Side-chain swaps in a minibinder for restriction endonuclease subunit R

The target was restriction endonuclease subunit R from a Flavobacteriales bacterium.

Target sequence: MEIKIKNGKEYIFDIVRKKYVRKQPEEWVRQHMIQYLNREKGYPISLMSIEKEKKINTLKKRCDIVCNDKNGNPLLLVECKAKKIHLTSEVFDQTITYQNKIKAKYILITNGENHYCFEQKKNQVEFLKKIPKYQEIINMKK

Starting binder: DLSLLIALVLLIFQAIFGKSKFVYEEAERDGDKVHVKVRSPDNDPYTFIFNYDQLEEFQEEFKKKQ

Predicted starting complex, target first:
Amino acid sequence: MEIKIKNGKEYIFDIVRKKYVRKQPEEWVRQHMIQYLNREKGYPISLMSIEKEKKINTLKKRCDIVCNDKNGNPLLLVECKAKKIHLTSEVFDQTITYQNKIKAKYILITNGENHYCFEQKKNQVEFLKKIPKYQEIINMKK
Amino acid sequence: DLSLLIALVLLIFQAIFGKSKFVYEEAERDGDKVHVKVRSPDNDPYTFIFNYDQLEEFQEEFKKKQ
């Protein structure tokens, strides 16, 4: 992970957006997860999207990373939280709300240290032991 | 013991999802998995499926955060 210091402030190079972003606790987790998902789970960097904050019914809704297949279908929705933040029911509720709009096959909520990954099929939510590898997902769709 | 498993599920669900607007209804064991029926804030039924080993892992995470 590349870190740059400018005017006393730390920045991280985002390989998805190809620009430096300010290093903050949540951003550190997000950049770590991009590298982890690519190197350890095989998700292509070129098929990742970093979403901006969106408003849903007057509330800001944030989506961190979406990993897509080659056809643009969302496979994995990732919600990153700062390392010191406990993964709480509020985080889960917010992620489910966004998932109902995006409809990714898998959802990952992480603070970089703890990972909660699950598959949603309509109203059935199955919690997984491991984050699925990209190739495993692509092979299942065939 | 099934009673201890269900009590463990409820404690772990509360520890992770305690402020969740999802409301617990019942739990049932099916082999290595536990099916937990809940209601969404819109009163839609959901089934959360956990692996038995995951429940133990969630319990350990809850203890660390106390």

Nothing was measured in a lab: every structure was predicted, and every outcome was judged by computation.

Round 1 applied F17Q, F48W and I49A to the starting binder, and the predicted effect on binding was strongly negative. Binder Phe17 and Phe48 had both rested against target Phe92 and Phe127, while Ile49, on the binder's third strand, lay across target Gln124 and Glu126. The variant could not be placed reliably. A polar glutamine, a bulkier tryptophan and a small alanine could each have disturbed this packing.

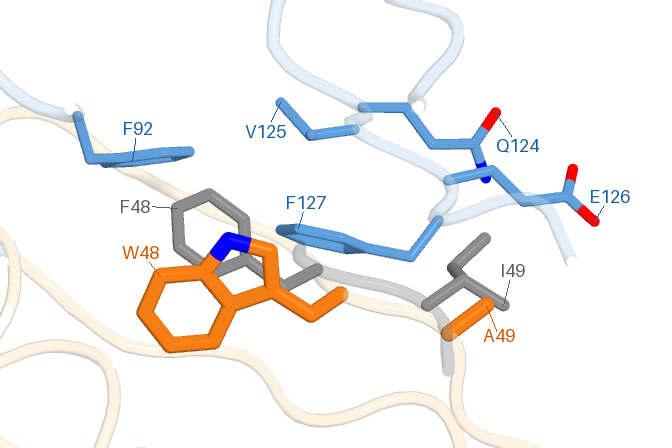
I49A and F48W, with old side chains in gray, new ones in orange, and target residues including Phe92, Glu126 and Phe127 in blue. In every panel, a dashed line is a polar contact in that particular model; the text counts only contacts that most of the models share.

Round 2 tried F17E, K21L, Y46V and F48P, and predicted binding went down sharply, with no dependable pose. Binder Lys21 had made a backbone hydrogen bond to target Asp93, and binder Tyr46 had touched target Asn123. The other swaps seemed likelier culprits: glutamate brought charge to an aromatic patch, and proline removed a ring while fitting poorly into a strand.

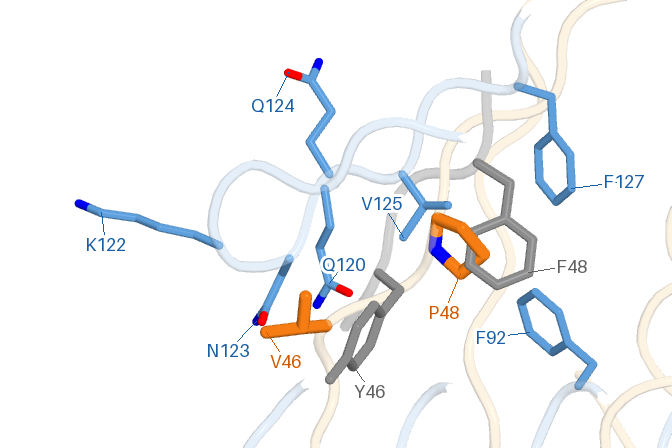
F48P and Y46V with target Phe92, Asn123, Val125 and Phe127.

In round 3, I16D, Y46S, T47A and D53K were computed to be highly unfavorable. Binder Ile16 and Thr47 had hydrogen-bonded to the target through their backbones, and binder Asp53 had formed a salt bridge with target Lys129. No trustworthy complex emerged. Charge repulsion at Lys129 was one possible cause, and an aspartate unsettling the binder's hydrophobic first helix was another.

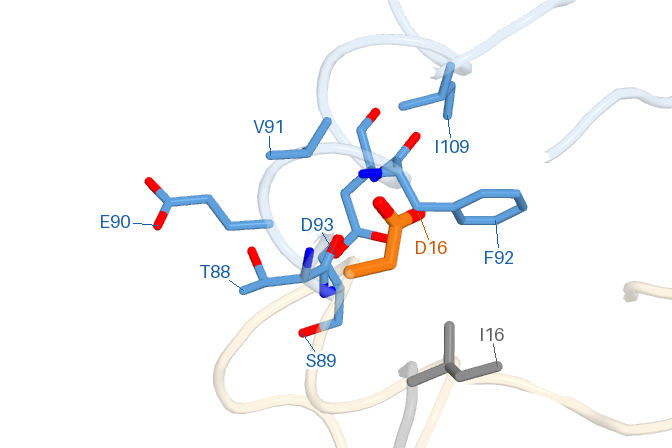
I16D with target Ser89, Phe92 and Asp93.

Edited by I16T, K19L, D44T and Q54Y in round 4, the binder was predicted to bind about as strongly as before. Its Thr16 gave up a backbone bond with target Ser89 and settled against target Tyr116. Its Tyr54 kept contact with target Lys129 but lost the hydrogen bond to target Leu128. New packing from the first helix may have offset these losses and others in the following loop. The starting binder remained the working design.

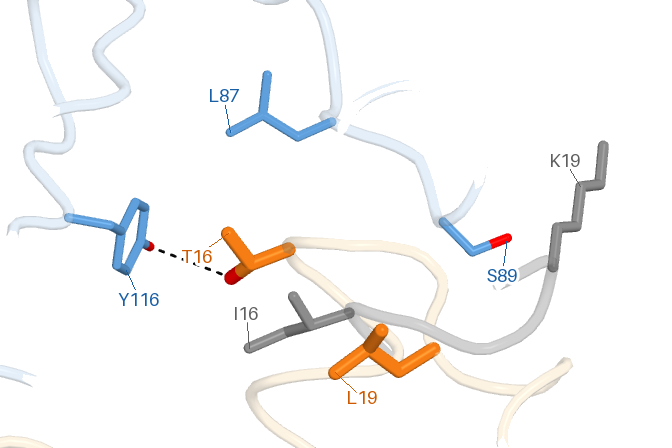
I16T and K19L with target Leu87, Ser89 and Tyr116.

For Y46L, F48Y and F58M in round 5, the model expected binding to rise. On the binder's third strand, Leu46 reached target Gln124 as well as Asn123, while Tyr48 stayed on target Val125 but left Phe92 and Phe127. In the second helix, Met58 preserved the contact with target Tyr116. The pose shifted, and the binder's loop lost backbone bonds to target Ser89 and Asp93. The new side chains may have allowed a better overall seating, though none could be credited alone. All three entered the working design.

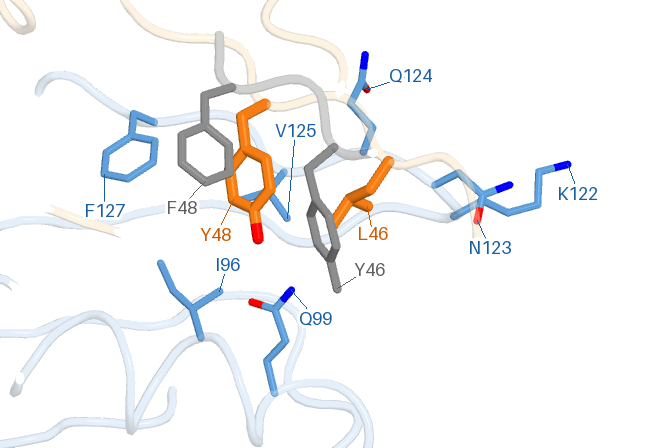
Y46L and F48Y with target Asn123, Gln124 and Val125.

Introduced in round 6, F17L, E57R and K65S were a predicted improvement. In the shifted pose, binder Phe17 had leaned on target Ile96, whereas Leu17 found no consistent partner. Binder Arg57 only grazed target Tyr116, and Ser65, like the lysine before it, grazed target His86. The benefit may have been indirect, since binder Phe13 now met target Phe92 and binder Asp32 formed a salt bridge with target Lys129. These swaps were carried forward.

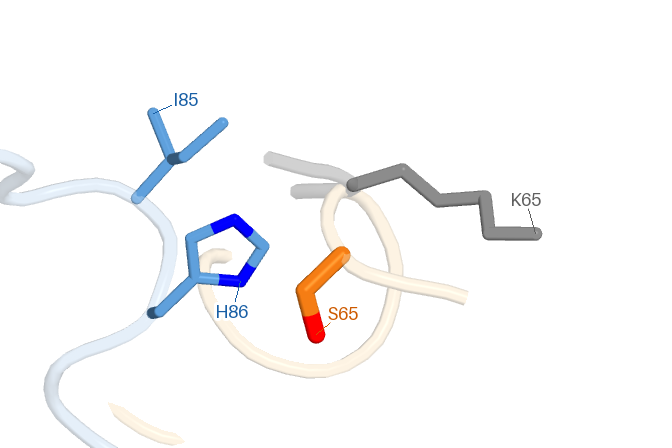
K65S with target Ile85 and His86.

Round 7 brought F13L, D30K, Q54T and F62Y, whose modelled effect on binding was positive. Binder Thr54 traded glutamine's hydrogen bond to target Leu128 for packing against target Phe127, plausibly a good use of its short, branched side chain. Binder positions 13 and 62 lost their contacts with target Phe92 and Thr88, respectively, and position 30 stayed out of contact. Despite some other losses, binder Leu17 now met target Phe92, Arg57 settled on target Tyr116, and Ile16 regained its backbone bond with target Ser89. This became the working design.

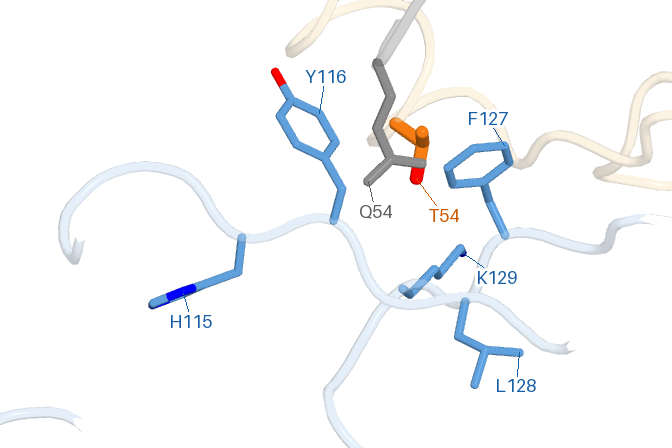
Q54T with target Tyr116, Phe127 and Leu128.

When round 8 applied K33L, I49K and T54F, predicted binding dropped steeply, and the swaps were discarded. Binder Lys33 had formed a salt bridge with target Glu126, which leucine could not supply. Lysine also replaced the strand-favoring Ile49, and phenylalanine may have crowded target Phe127 where binder Thr54 had fitted. Without a reliable pose, these explanations remained guesses.

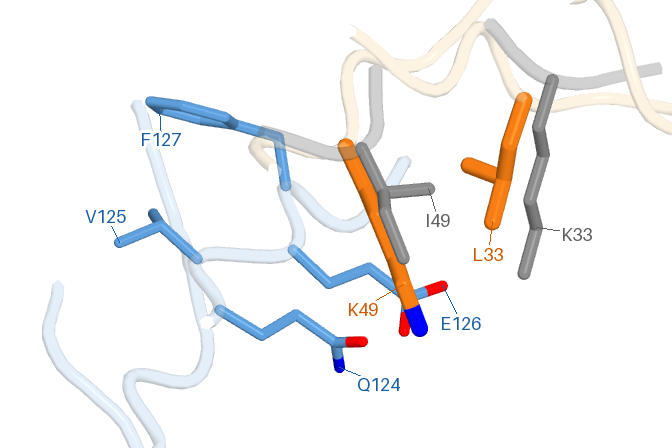
I49K and K33L with target Gln124 and Glu126.

Round 9 combined Y48W, N51D and R57G, and the prediction was very unfavorable. Binder Tyr48 had touched target Val125, Asn51 had hydrogen-bonded to the backbone of target Phe127, and Arg57 had lain against target Tyr116. The variant's placement was uncertain. Aspartate lacked asparagine's side-chain hydrogen bond donor, glycine could have loosened the second helix, and tryptophan may have been too large.

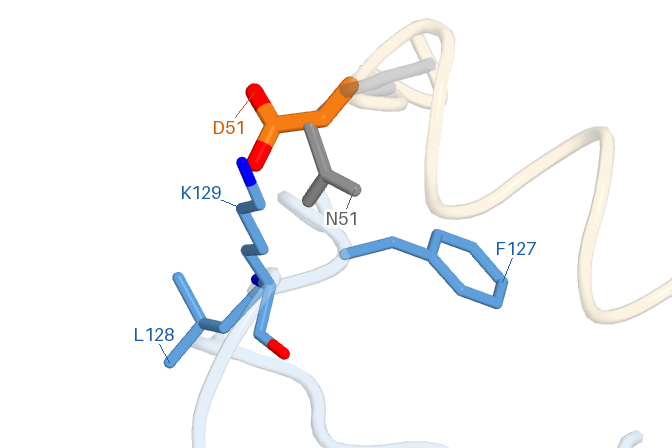
N51D with target Phe127, Leu128 and Lys129.

With L17N, I49P and K64H in round 10, the binder was expected to bind far less strongly, and it found no convincing position. The backbone of binder Ile49 had paired with target Val125 and Phe127, a pattern that proline, with no amide hydrogen, could not fully maintain. Asparagine was probably also a poor substitute for Leu17 against target Phe92. Binder Lys64 had been peripheral.

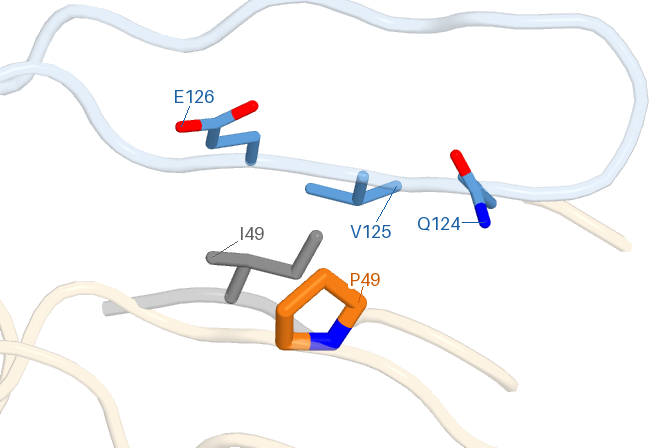
I49P with target Gln124, Val125 and Glu126.

For N51P, D53E and R57P in round 11, the model expected binding to fall a long way. Binder Glu53 gained a salt bridge with target Lys129, and Pro51 nestled against target Phe127 through Lys129, but without asparagine's hydrogen bond. Binder Pro57 lost touch with target Tyr116 and may have distorted its own helix. The contacts of binder Leu17, Lys19 and Thr54 also disappeared, so the losses apparently outweighed the new charge pair.

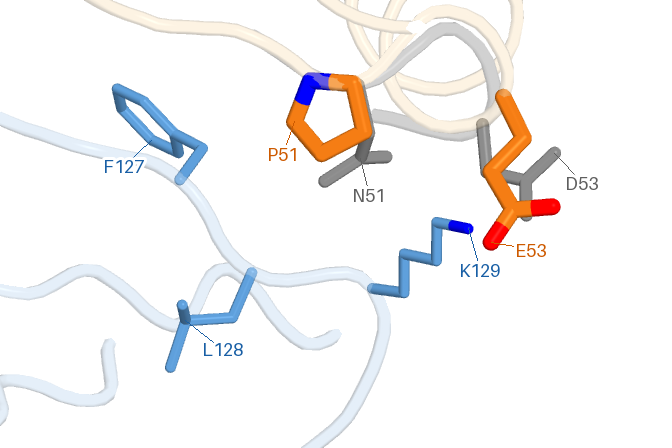
N51P and D53E with target Phe127, Leu128 and Lys129.

Introduced in round 12, L17Q, L46F and I49H were a major predicted setback, leaving no clear pose. All three replaced aliphatic binder residues: Leu17 on target Phe92, Leu46 on target Asn123 and Gln124, and Ile49 on target Gln124 and Glu126. Position 46 had carried a ring in the starting binder, so added polarity at 17 and 49 seemed the likelier cause.

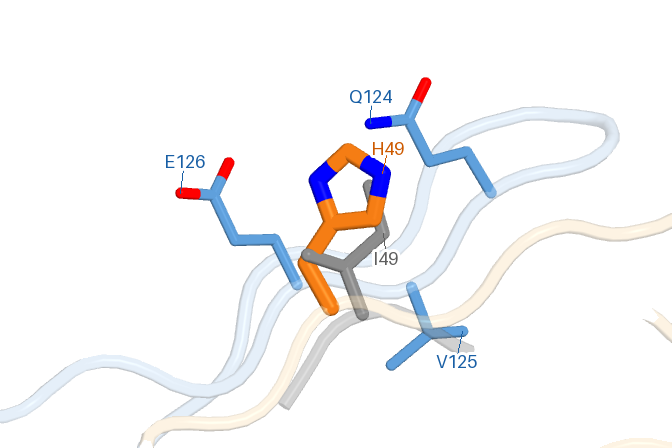
I49H with target Gln124, Val125 and Glu126.

Round 13 tested M58I, E61P and K64V in the second helix, and the computed effect was severely negative. Binder Met58 had touched target Phe92, Tyr116 and Phe127, while binder Glu61 had hydrogen-bonded to target Tyr116 and the backbone of Leu87. The model could not settle on a complex. Proline, together with beta-branched isoleucine and valine, probably weakened the helix that presented these contacts.

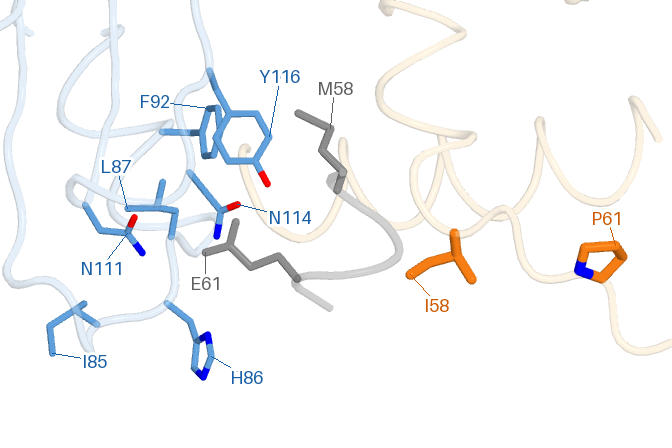
M58I and E61P with target Leu87, Phe92 and Tyr116.

When round 14 applied G18N, E61A and K64M, predicted binding stayed roughly flat. Binder Ala61 lost glutamate's hydrogen bonds, while positions 18 and 64 lost only glancing contacts. The salt bridges of binder Lys19 and Asp32 also vanished, but Ile16 and Tyr48 gained packing on target Phe92, and Phe22 on target Ile96, perhaps in compensation. Tolerance of helix-friendly alanine suggested that losing glutamate alone did not explain round 13. The working design was unchanged.

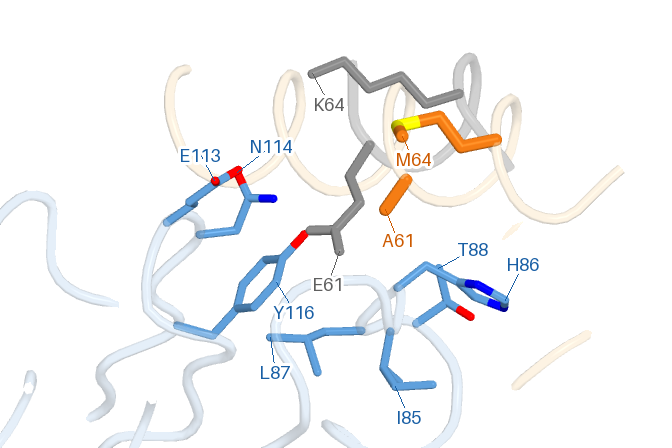
E61A and K64M with target His86, Leu87 and Tyr116.

In round 15, D32Y, T47M, D53E and M58F were modelled as strongly unfavorable, with no reliable placement. Tyrosine removed the charge that had paired binder Asp32 with target Lys129, and methionine replaced Thr47, a good strand former whose backbone had paired with target Asn123 and Val125. Phenylalanine had occupied position 58 in the starting binder, so any harm from it would have depended on its new surroundings.

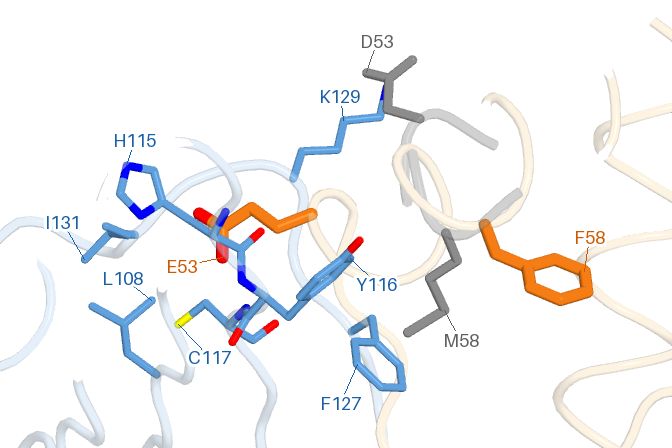
M58F and D53E with target Tyr116, Phe127 and Lys129.

Edited by L17I, K19E, D32E and S65N in round 16, the binder was predicted to bind much less strongly. Its Asn65 gained a hydrogen bond to target His86, but Ile17 lacked leucine's contact with target Phe92, and the salt bridges to target Asp93 and Lys129 were lost. Binder Glu19 may have been repelled by Asp93. Round 14 had shed both bridges at little net cost, so the absence of compensating packing may have mattered here.

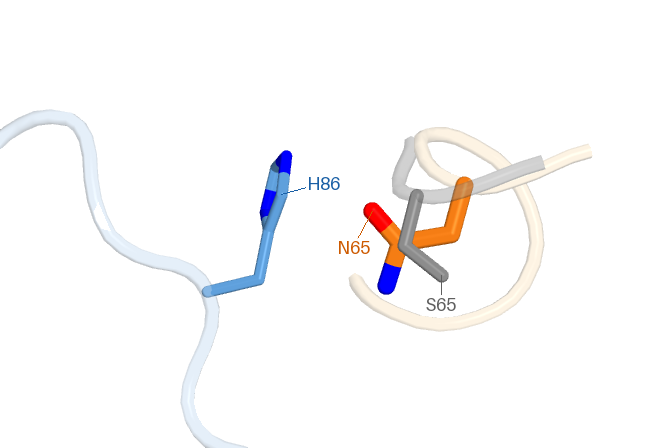
S65N with target His86.

For R57P, M58L and E61D in round 17, the model expected binding to fall sharply, and no credible pose remained. Binder Arg57, Met58 and Glu61 had all gathered around target Tyr116. Proline probably disrupted their helix, while the shorter leucine and aspartate may have lacked the reach of the residues they replaced.

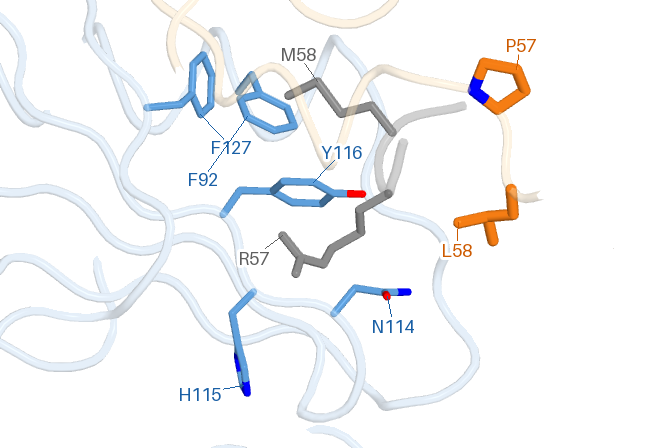
M58L and R57P with target Phe92, Tyr116 and Phe127.

The best design overall was the working design from round 7, predicted to be far better than the start. It carried F13L, F17L, D30K, Y46L, F48Y, Q54T, E57R, F58M, F62Y and K65S.

Final binder: DLSLLIALVLLILQAILGKSKFVYEEAERKGDKVHVKVRSPDNDPLTYIFNYDTLERMQEEYKKSQ

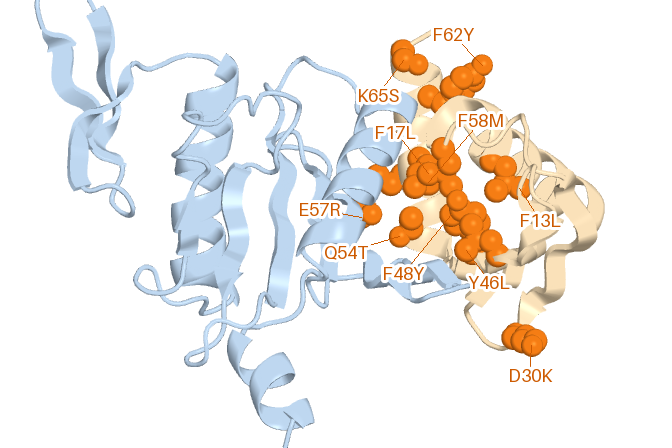
The final complex, with the target in pale blue, the binder in pale orange, and side chains changed from the start as orange spheres.

The predictions favored a binder that paired a strand with target Asn123 through Phe127 and covered the target's aromatic patch of Phe92, Tyr116 and Phe127. Because swaps always came in groups, the preferences of single positions were inferences. On the binder's strand, beta-branched Thr47 and Ile49 supplied the backbone pairing, Leu46, Tyr48 and Phe50 added packing, and the adjoining Asn51 offered a hydrogen bond donor. Over the patch, the favored binder residues were aliphatic Leu17, compact Thr54, long Arg57 and flexible Met58. Around the edge, binder Lys19, Asp32 and Lys33 complemented target Asp93, Lys129 and Glu126, although the first two bridges and the hydrogen bonds of binder Glu61 appeared replaceable by packing.

The predictions disfavored variants with proline in or beside the pairing strand or in the second helix, polar residues at binder position 17, tryptophan at 48, or any tested replacement of Ile49. They also disfavored variants that set like charges against target Asp93 or Lys129, or that gained a polar contact at the edge while losing packing on the aromatic patch.